The target is the DNA mismatch repair protein MutS from Burkholderiaceae.

Target sequence: MNYSYECSVCGNARPVTGECPFCNTLIAPLAHSDTDVINLELDGPTSEEALDQLTHYIRAASEAQIRALVVIHGYGSSGKGGNIRKKVREALEHNFFADRVSEYYHGEDLRHQSDLYRDVIKRRPGLKKHFKLFKEGNAGITLLMMHSLS

Starting binder: MKRFRRKGRRRNKKTLAFYYKFFEEKGFKPGMKAVKSIEEEGEIPLEDALALYRELREKYSKSEALSYIASLFIALLEDEEGFEEFEEEVERR

Computed backbone of the complex, before any changes:
């Protein structure tokens, strides 16, 4: 399956955010995986725009039952020096997304041989398909573990 | 008059500053007032939380506005049950 989300009403491939562009439903789409990746660096946003984008994405992903979200924010972009990373990690540190995000991990701590990496893969096996993104610790990403119903 | 009182003992000076700056950057004066009320009195009146909700609704959907307020209740008041009560008040209106 080459599509991440499909509309739960009309079945068309669609983005997770917003209403369905084909049938206008506000019902959350069906996700093909319980993990997802968002790249905040696309189209060169400011750190404030990136945080707004992430905020909307976290809500939409949560409603589509995503359980782990890999956030790509970079760390050494030209001209900005990792401002998106700084903004995102500051928001997480101050529990800005605490209604949807239960835990978060800095990508640089998620080396493939670390106990931490093995633990998060055990809890969310769907993250295995993102193996290359984690590298041997990737300071350009942050992993979000979404709230579970328990 | 209904009030939502901070339940934790932890001083949240850095978190209060983050939220104040966030609302200041967005121009959300009711949000700035709400943060000040929590900082100075350890609580927020229902009417101030509703004023923040109404300001957020001018720019955001109901679910987005409630998400911002949920984060405030969790991060600054440490009171998820209080948010549920606030959400019920919004639905009555």
């Amino acid at each position: 399956m080459n599509y991440s989300y499909e509309c739960s009403v009309c079945g068309n491939a669609r983005p997770v955010t917003g209403e369905c562009p084909f049938c206008n439903t506000l019902i959350a789409p069906l996700a093909h995986s319980d993990t997802d990746v968002i790249n905040l660096e696309l189209d060169g946003p400011t750190s404030e725009e990136a945080l707004d984008q992430l905020t909307h994405y976290i809500r939409a992903a949560s409603e589509a039952q995503i359980r782990a979200l890999v956030v790509i924010h970079g760390y050494g972009s030209s001209g900005k020096g990792g401002n998106i990373r700084k903004k995102v990690r500051e928001a997480l540190e101050h529990n800005f997304f605490a209604d949807r995000v239960s835990e978060y991990y800095h990508g640089e701590d998620l080396r493939h041989q670390s106990d931490l990496y093995r633990d998060v893969i055990k809890r969310r096996p769907g993250l295995k398909k993102h193996f290359k993104l984690f590298k041997e610790g990737n300071a350009g990403i942050t992993l979000l573990m979404m709230h579970s119903l328990s | 008059m209904k009030r939502f009182r901070r339940k934790g003992r932890r001083r949240n000076k850095k978190t209060l500053a983050f939220y104040y700056k966030f609302f200041e950057e967005k121009g959300f004066k009711p949000g700035m007032k709400a943060v000040k009320s929590i900082e100075e009195e350890g609580e927020i009146p229902l009417e101030d939380a509703l004023a923040l909700y109404r300001e957020l609704r001018e720019k955001y959907s109901k679910s987005e506005a409630l998400s911002y307020i949920a984060s405030l209740f969790i991060a600054l008041l440490e009171d998820e049950e209080g948010f549920e009560e606030f959400e019920e008040e919004v639905e009555r209106r």

Every structure and binding effect described here is predicted by computer, not measured.

We begin with three binder mutations: T to G at position 15, Y to W at position 19, and M to K at position 32. In helix 1, T15 hydrogen-bonds to the target's H94 and Y19 rests on its F96, while M32, in helix 2, has no lasting contact. This mutant, set against the target, shows a predicted loss in affinity. It finds no reliable binding position, perhaps because glycine gives up the hydrogen bond and loosens the helix. The starting design remains the parent, our best so far.

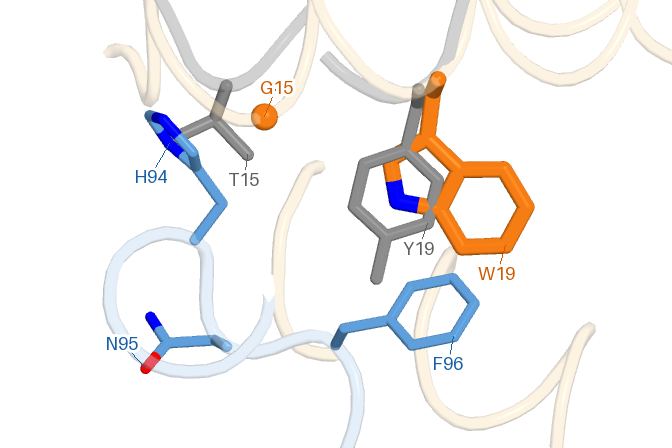
Y19W and T15G are overlaid on the parent's pose by target H94, N95 and F96, with old side chains gray, new ones orange and target residues blue. Throughout, dashed lines are the polar contacts of just the one model drawn; the text goes by what most predictions agree on, which may be fewer bonds.

Now take F to Y at position 18, where the helix 1 ring lies against the target's E90, A91, H94 and F96. Predicted engagement with the target intensifies. Tyrosine keeps the same neighbors, and its hydroxyl may suit this partly polar patch, though no new hydrogen bond appears. This becomes the parent.

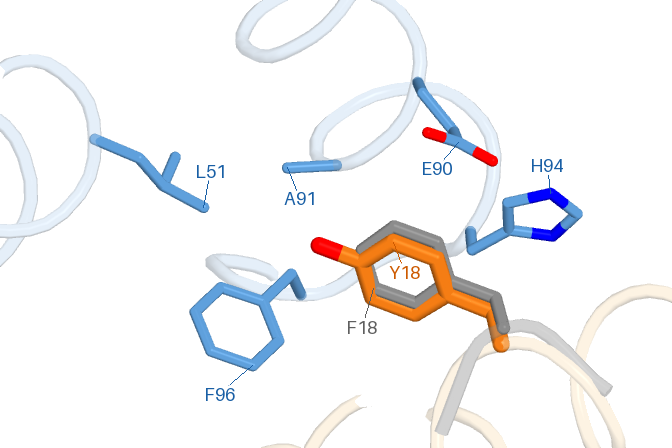
F18Y is shown among target L51, E90, A91, H94 and F96.

Over in helix 4, we try S to W at position 67 and Y to L at position 68. S67 hydrogen-bonds to the target's R59 and D99, and Y68 leans on its F96. So here's the deal: this mutant is expected to bind far worse. No convincing complex forms. Tryptophan probably crowds a small polar site, though leucine may share the blame. We keep the parent.

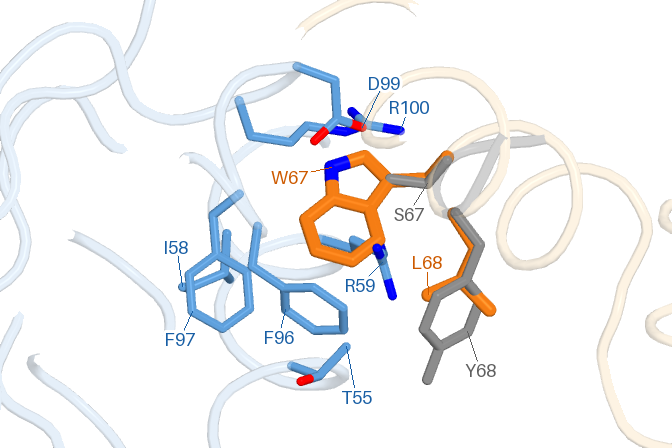
S67W and Y68L are overlaid on the parent's pose near target R59, F96 and D99.

Next come Y to W at position 18, E to G at position 25, and E to L at position 64. Y18 covers its patch, E25 grazes the target's K87, and E64 hydrogen-bonds to its H56. The computed result is essentially no change in affinity. W18 keeps the ring's contacts, G25 loses touch, and L64 settles against target T55 and H56. The binder's Y68 gains a hydrogen bond to target D52, while S67 loses one to D99. Gains and losses may cancel, and the parent stays.

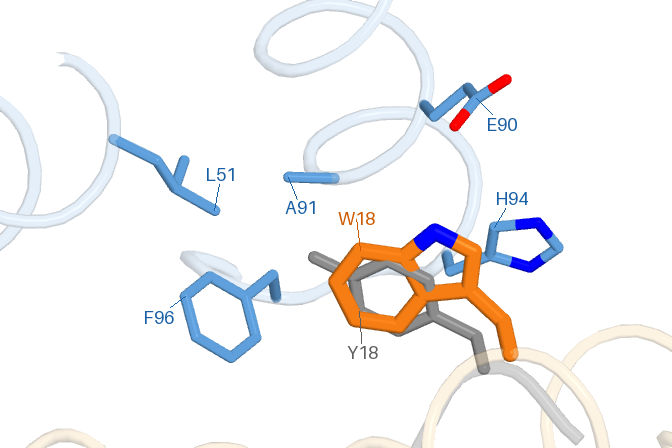
Y18W is shown beside target E90, A91, H94 and F96.

Consider Y to W at position 19 with E to Q at position 25. The old residues rest on target F96 and brush target K87, respectively. The modelled grip tightens greatly. W19 still meets F96 and adds a hydrogen bond to the backbone of H94, while Q25 only skims the target's E48 and K87. The binder's S71 also gains hydrogen bonds to the backbone of target A98 and D99. Tryptophan, offering both a broad ring and an NH donor, is the likelier cause, which points to G15 or K32 in the first mutant's setback. We carry both mutations forward.

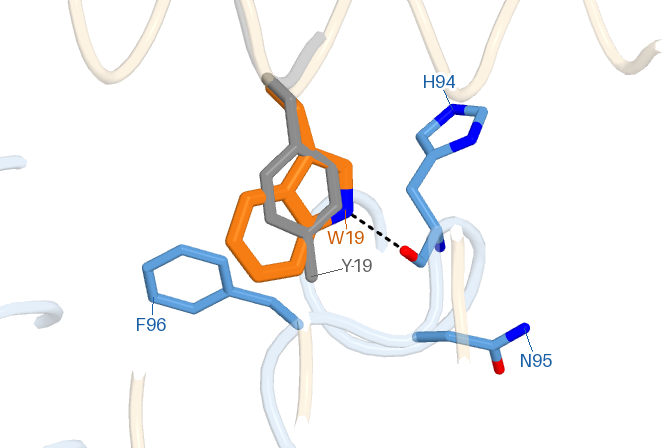
Y19W is shown beside target H94, N95 and F96.

Then we have Y to P at position 18, K to R at position 26, and S to H at position 71. Besides Y18's packing, these touch K26's salt bridge to target D52 and S71's hydrogen bonds to the target loop at F96, A98 and D99. Here's the upshot: predicted binding is far worse. The binder has no dependable placement. Proline likely disrupts helix 1, and histidine may not fit where serine nestles. The parent stands.

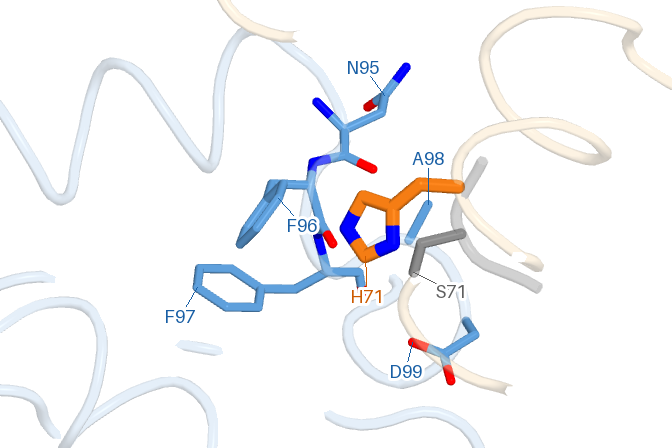
S71H is overlaid on the parent's pose along the target loop from N95 to D99.

Our next mutant has Y to L at position 18, E to Q at position 64, and I to A at position 74. Y18 sits on its patch, E64 bonds to target H56 and R59, and I74 lies against target A98 and D99. The calculation gives a large loss in affinity. No trustworthy arrangement emerges, plausibly because two packing side chains shrink while a charge disappears. We discard it.

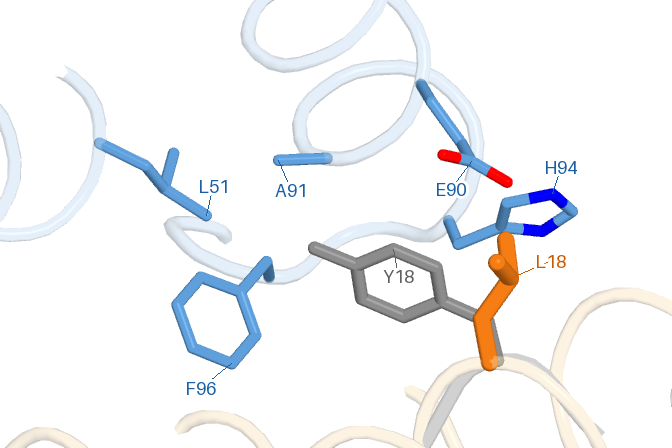
Y18L is overlaid on the parent's pose near target E90, A91, H94 and F96.

Now try Q to E at position 25, P to F at position 30, and K to R at position 62. Q25 skims target E48 and K87, while P30 in helix 2 and K62 in helix 4 have no regular partner. Engagement is predicted to strengthen. Yet E25 only grazes K87, and F30 and R62 stay clear of the target, so the contacts don't explain it. All three enter the parent.

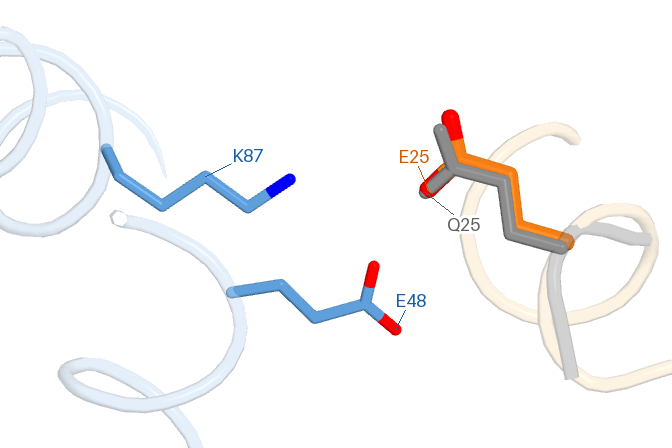
Q25E is shown with target E48 and K87.

What about K to R at position 59? This binder lysine, in helix 3, makes no sustained target contact. The story here is about the same expected binding. Arginine also stays off the interface and keeps the charge, which probably explains it. We retain lysine.

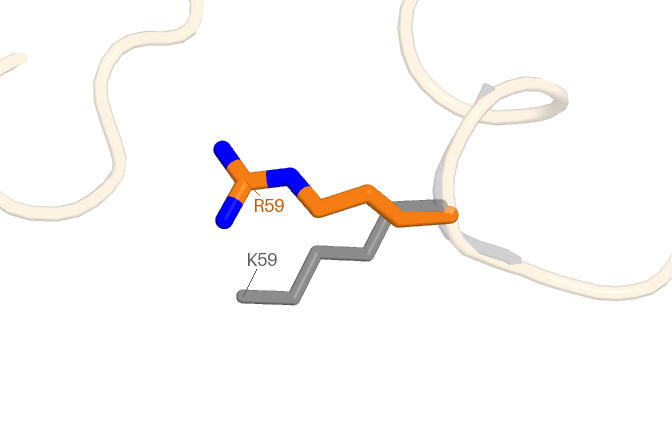
K59R is shown with no target residue close enough to draw.

Next are Y to R at position 18 and Y to R at position 68. Both rings touch the target's F96, and Y68 also lies against its R59. Against the target, we get a steep predicted drop in affinity. The complex no longer takes a clear shape. Charged chains are probably poor substitutes for rings around F96, and R68 may repel R59. The parent is unchanged.

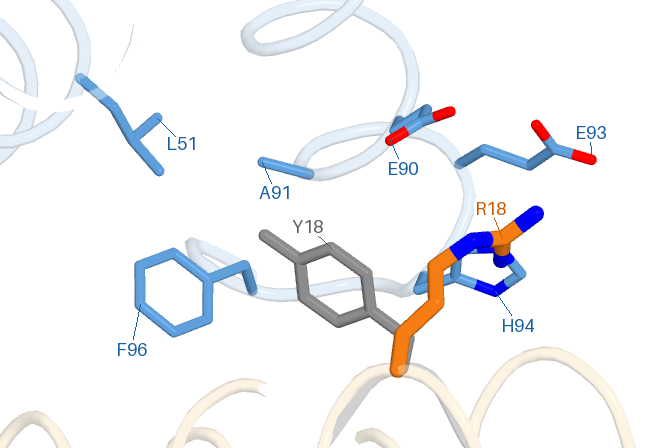
Y18R is overlaid on the parent's pose near target E90, E93, H94 and F96.

Take Y to F at position 18 with D to L at position 48. Y18 occupies its usual patch, and D48, in helix 3, has no stable target contact. Computed engagement fades sharply. F18 keeps the same partners and L48 gains none, while the binder's A70 slips off target D99 and E64 gains packing on target R59. The direction fits the earlier preference for tyrosine, but the contacts don't explain the size, and L48 may contribute. We keep neither.

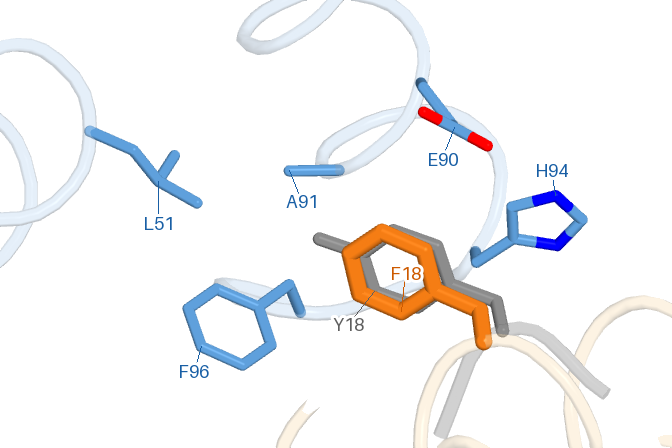
Y18F is shown among target E90, A91, H94 and F96.

In helix 1, we try K to S at position 14 and E to F at position 25. These residues lightly touch target H94 and K87, respectively. Here's how it goes: the mutant is predicted to bind much worse. No credible docking emerges. A bulky, oily ring may sit badly by the target's charged E48 and K87, though the pair doesn't isolate that. The parent holds.

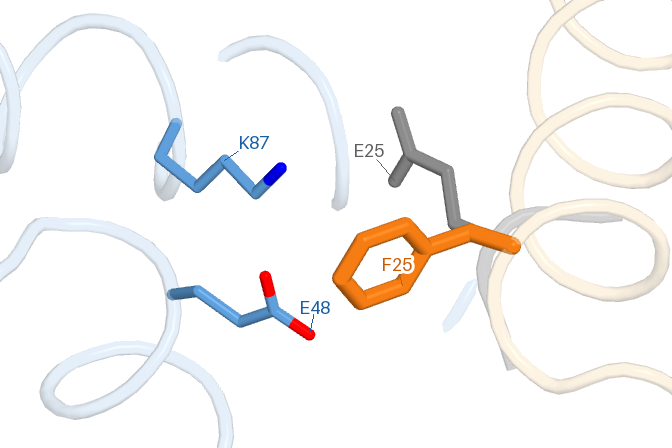
E25F is overlaid on the parent's pose near target E48 and K87.

Now come K to D at position 14 and F to W at position 22. K14 grazes target H94, and F22, further along helix 1, rests on target F96. The model reports a gain in affinity. D14 remains marginal, while W22 presents a larger ring to F96, a plausible source of the gain. The binder's E25 now forms a salt bridge with target K87, and Y68 reaches target T55. This is our new parent.

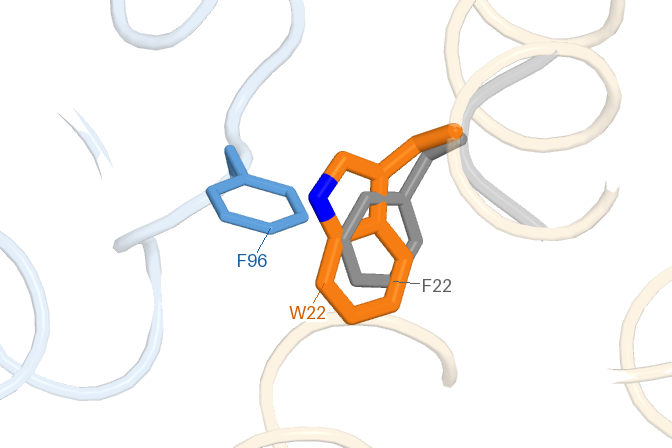
F22W is shown against target F96.

Next we pair W to F at position 19 with S to G at position 67. W19 bonds to the target's H94 backbone and lies on F96, while S67 bonds to target R59 and D99. The predicted hold weakens greatly. F19 keeps only the packing, G67 hardly reaches its partners, and the binder's A70 and A75 lose target D99 and N95. Removing hydrogen bonds from both helices is the likely cost. We set it aside.

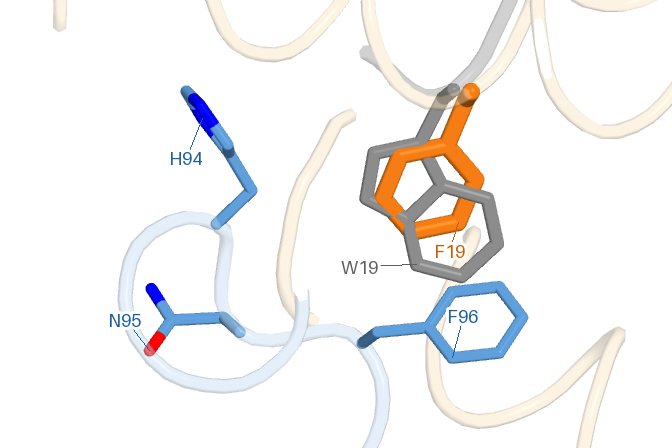
W19F is shown beside target H94, N95 and F96.

Now look at E to Q at position 25 alone, where the glutamate pairs with target K87. So the verdict is roughly equal predicted binding. Q25 has no persistent contact, suggesting that the salt bridge adds little. We keep E25.

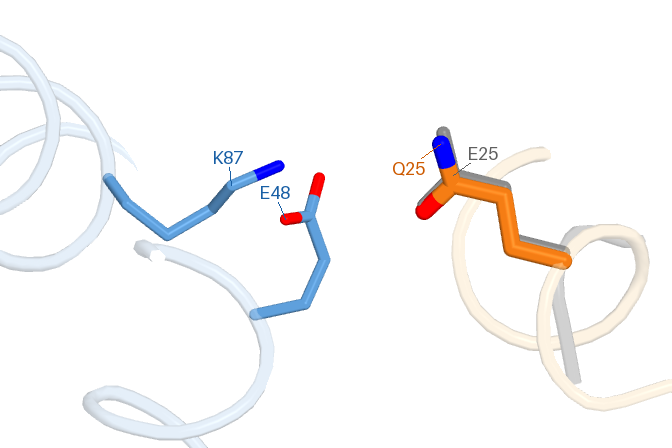
E25Q is shown near target E48 and K87.

Another mutant combines D to I at position 14, Y to R at position 60, and Y to L at position 68. D14 brushes target H94, Y60 sits in a loop without a target partner, and Y68 spans target T55, R59 and F96. The computed outcome is a loss in affinity. I14 packs against H94 and R60 stays away, but L68 retains only F96. S67 loses its hold on target R59, although E64 gains a salt bridge there. Leucine's smaller footprint may be responsible, and the parent stays.

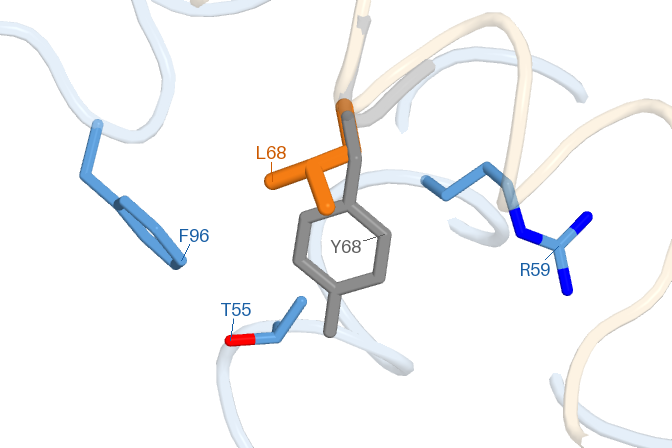
Y68L is shown with target T55, R59 and F96.

Then there is D to S at position 14, where aspartate just reaches target H94. Predicted engagement remains steady. Serine is equally peripheral, hinting that positions 25 and 22 mattered more in the earlier pairs involving position 14. We keep D14.

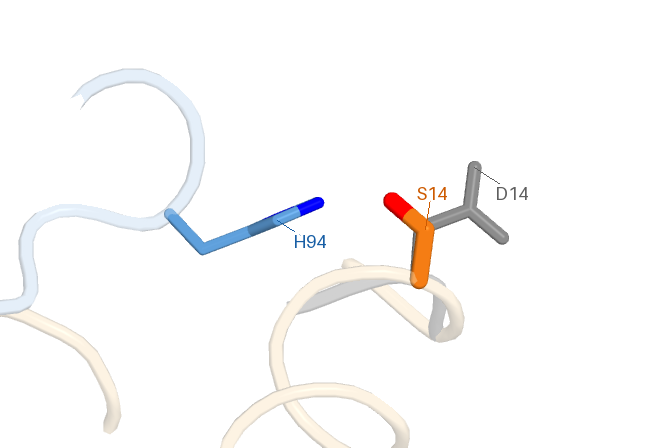
D14S is shown beside target H94.

The best design overall carries D14, Y18, W19, W22, F30 and R62, and is predicted to bind far better than the start, with a confidently modelled interface.

Final binder: MKRFRRKGRRRNKDTLAYWYKWFEEKGFKFGMKAVKSIEEEGEIPLEDALALYRELREKYSRSEALSYIASLFIALLEDEEGFEEFEEEVERR

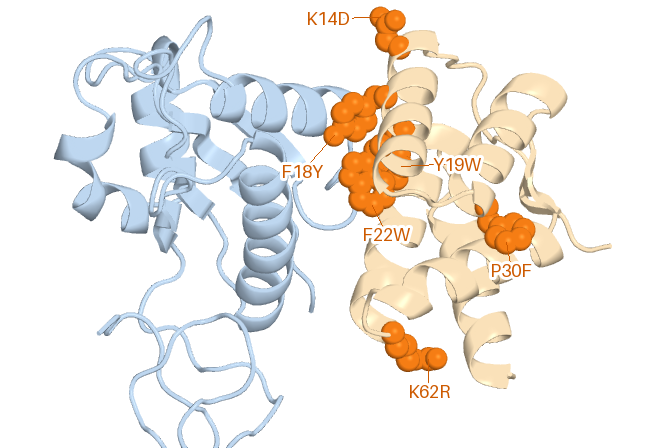
The final complex shows the target in pale blue and the binder in pale orange, with side chains that differ from the start as orange spheres.

So what does this target want? The predictions favor aromatic rings around its F96: tyrosine at binder positions 18 and 68, and tryptophan at 19 and 22, with W19 also bonding to the target's H94 backbone. They favor small serines at 67 and 71 for hydrogen bonds to the target's R59 and its loop from F96 to D99. The binder's T15, K26, E64 and I74 support this core, though none is tested alone. Position 14 accepts aspartate or serine, and 25 accepts glutamate or glutamine. With the caution that these lessons come from combined mutations, the predictions argue against nonaromatic residues at 18 or 68, bulk at 67 or 71, phenylalanine at 25, and stripping the hydrogen-bonding groups from 15, 19 or 67.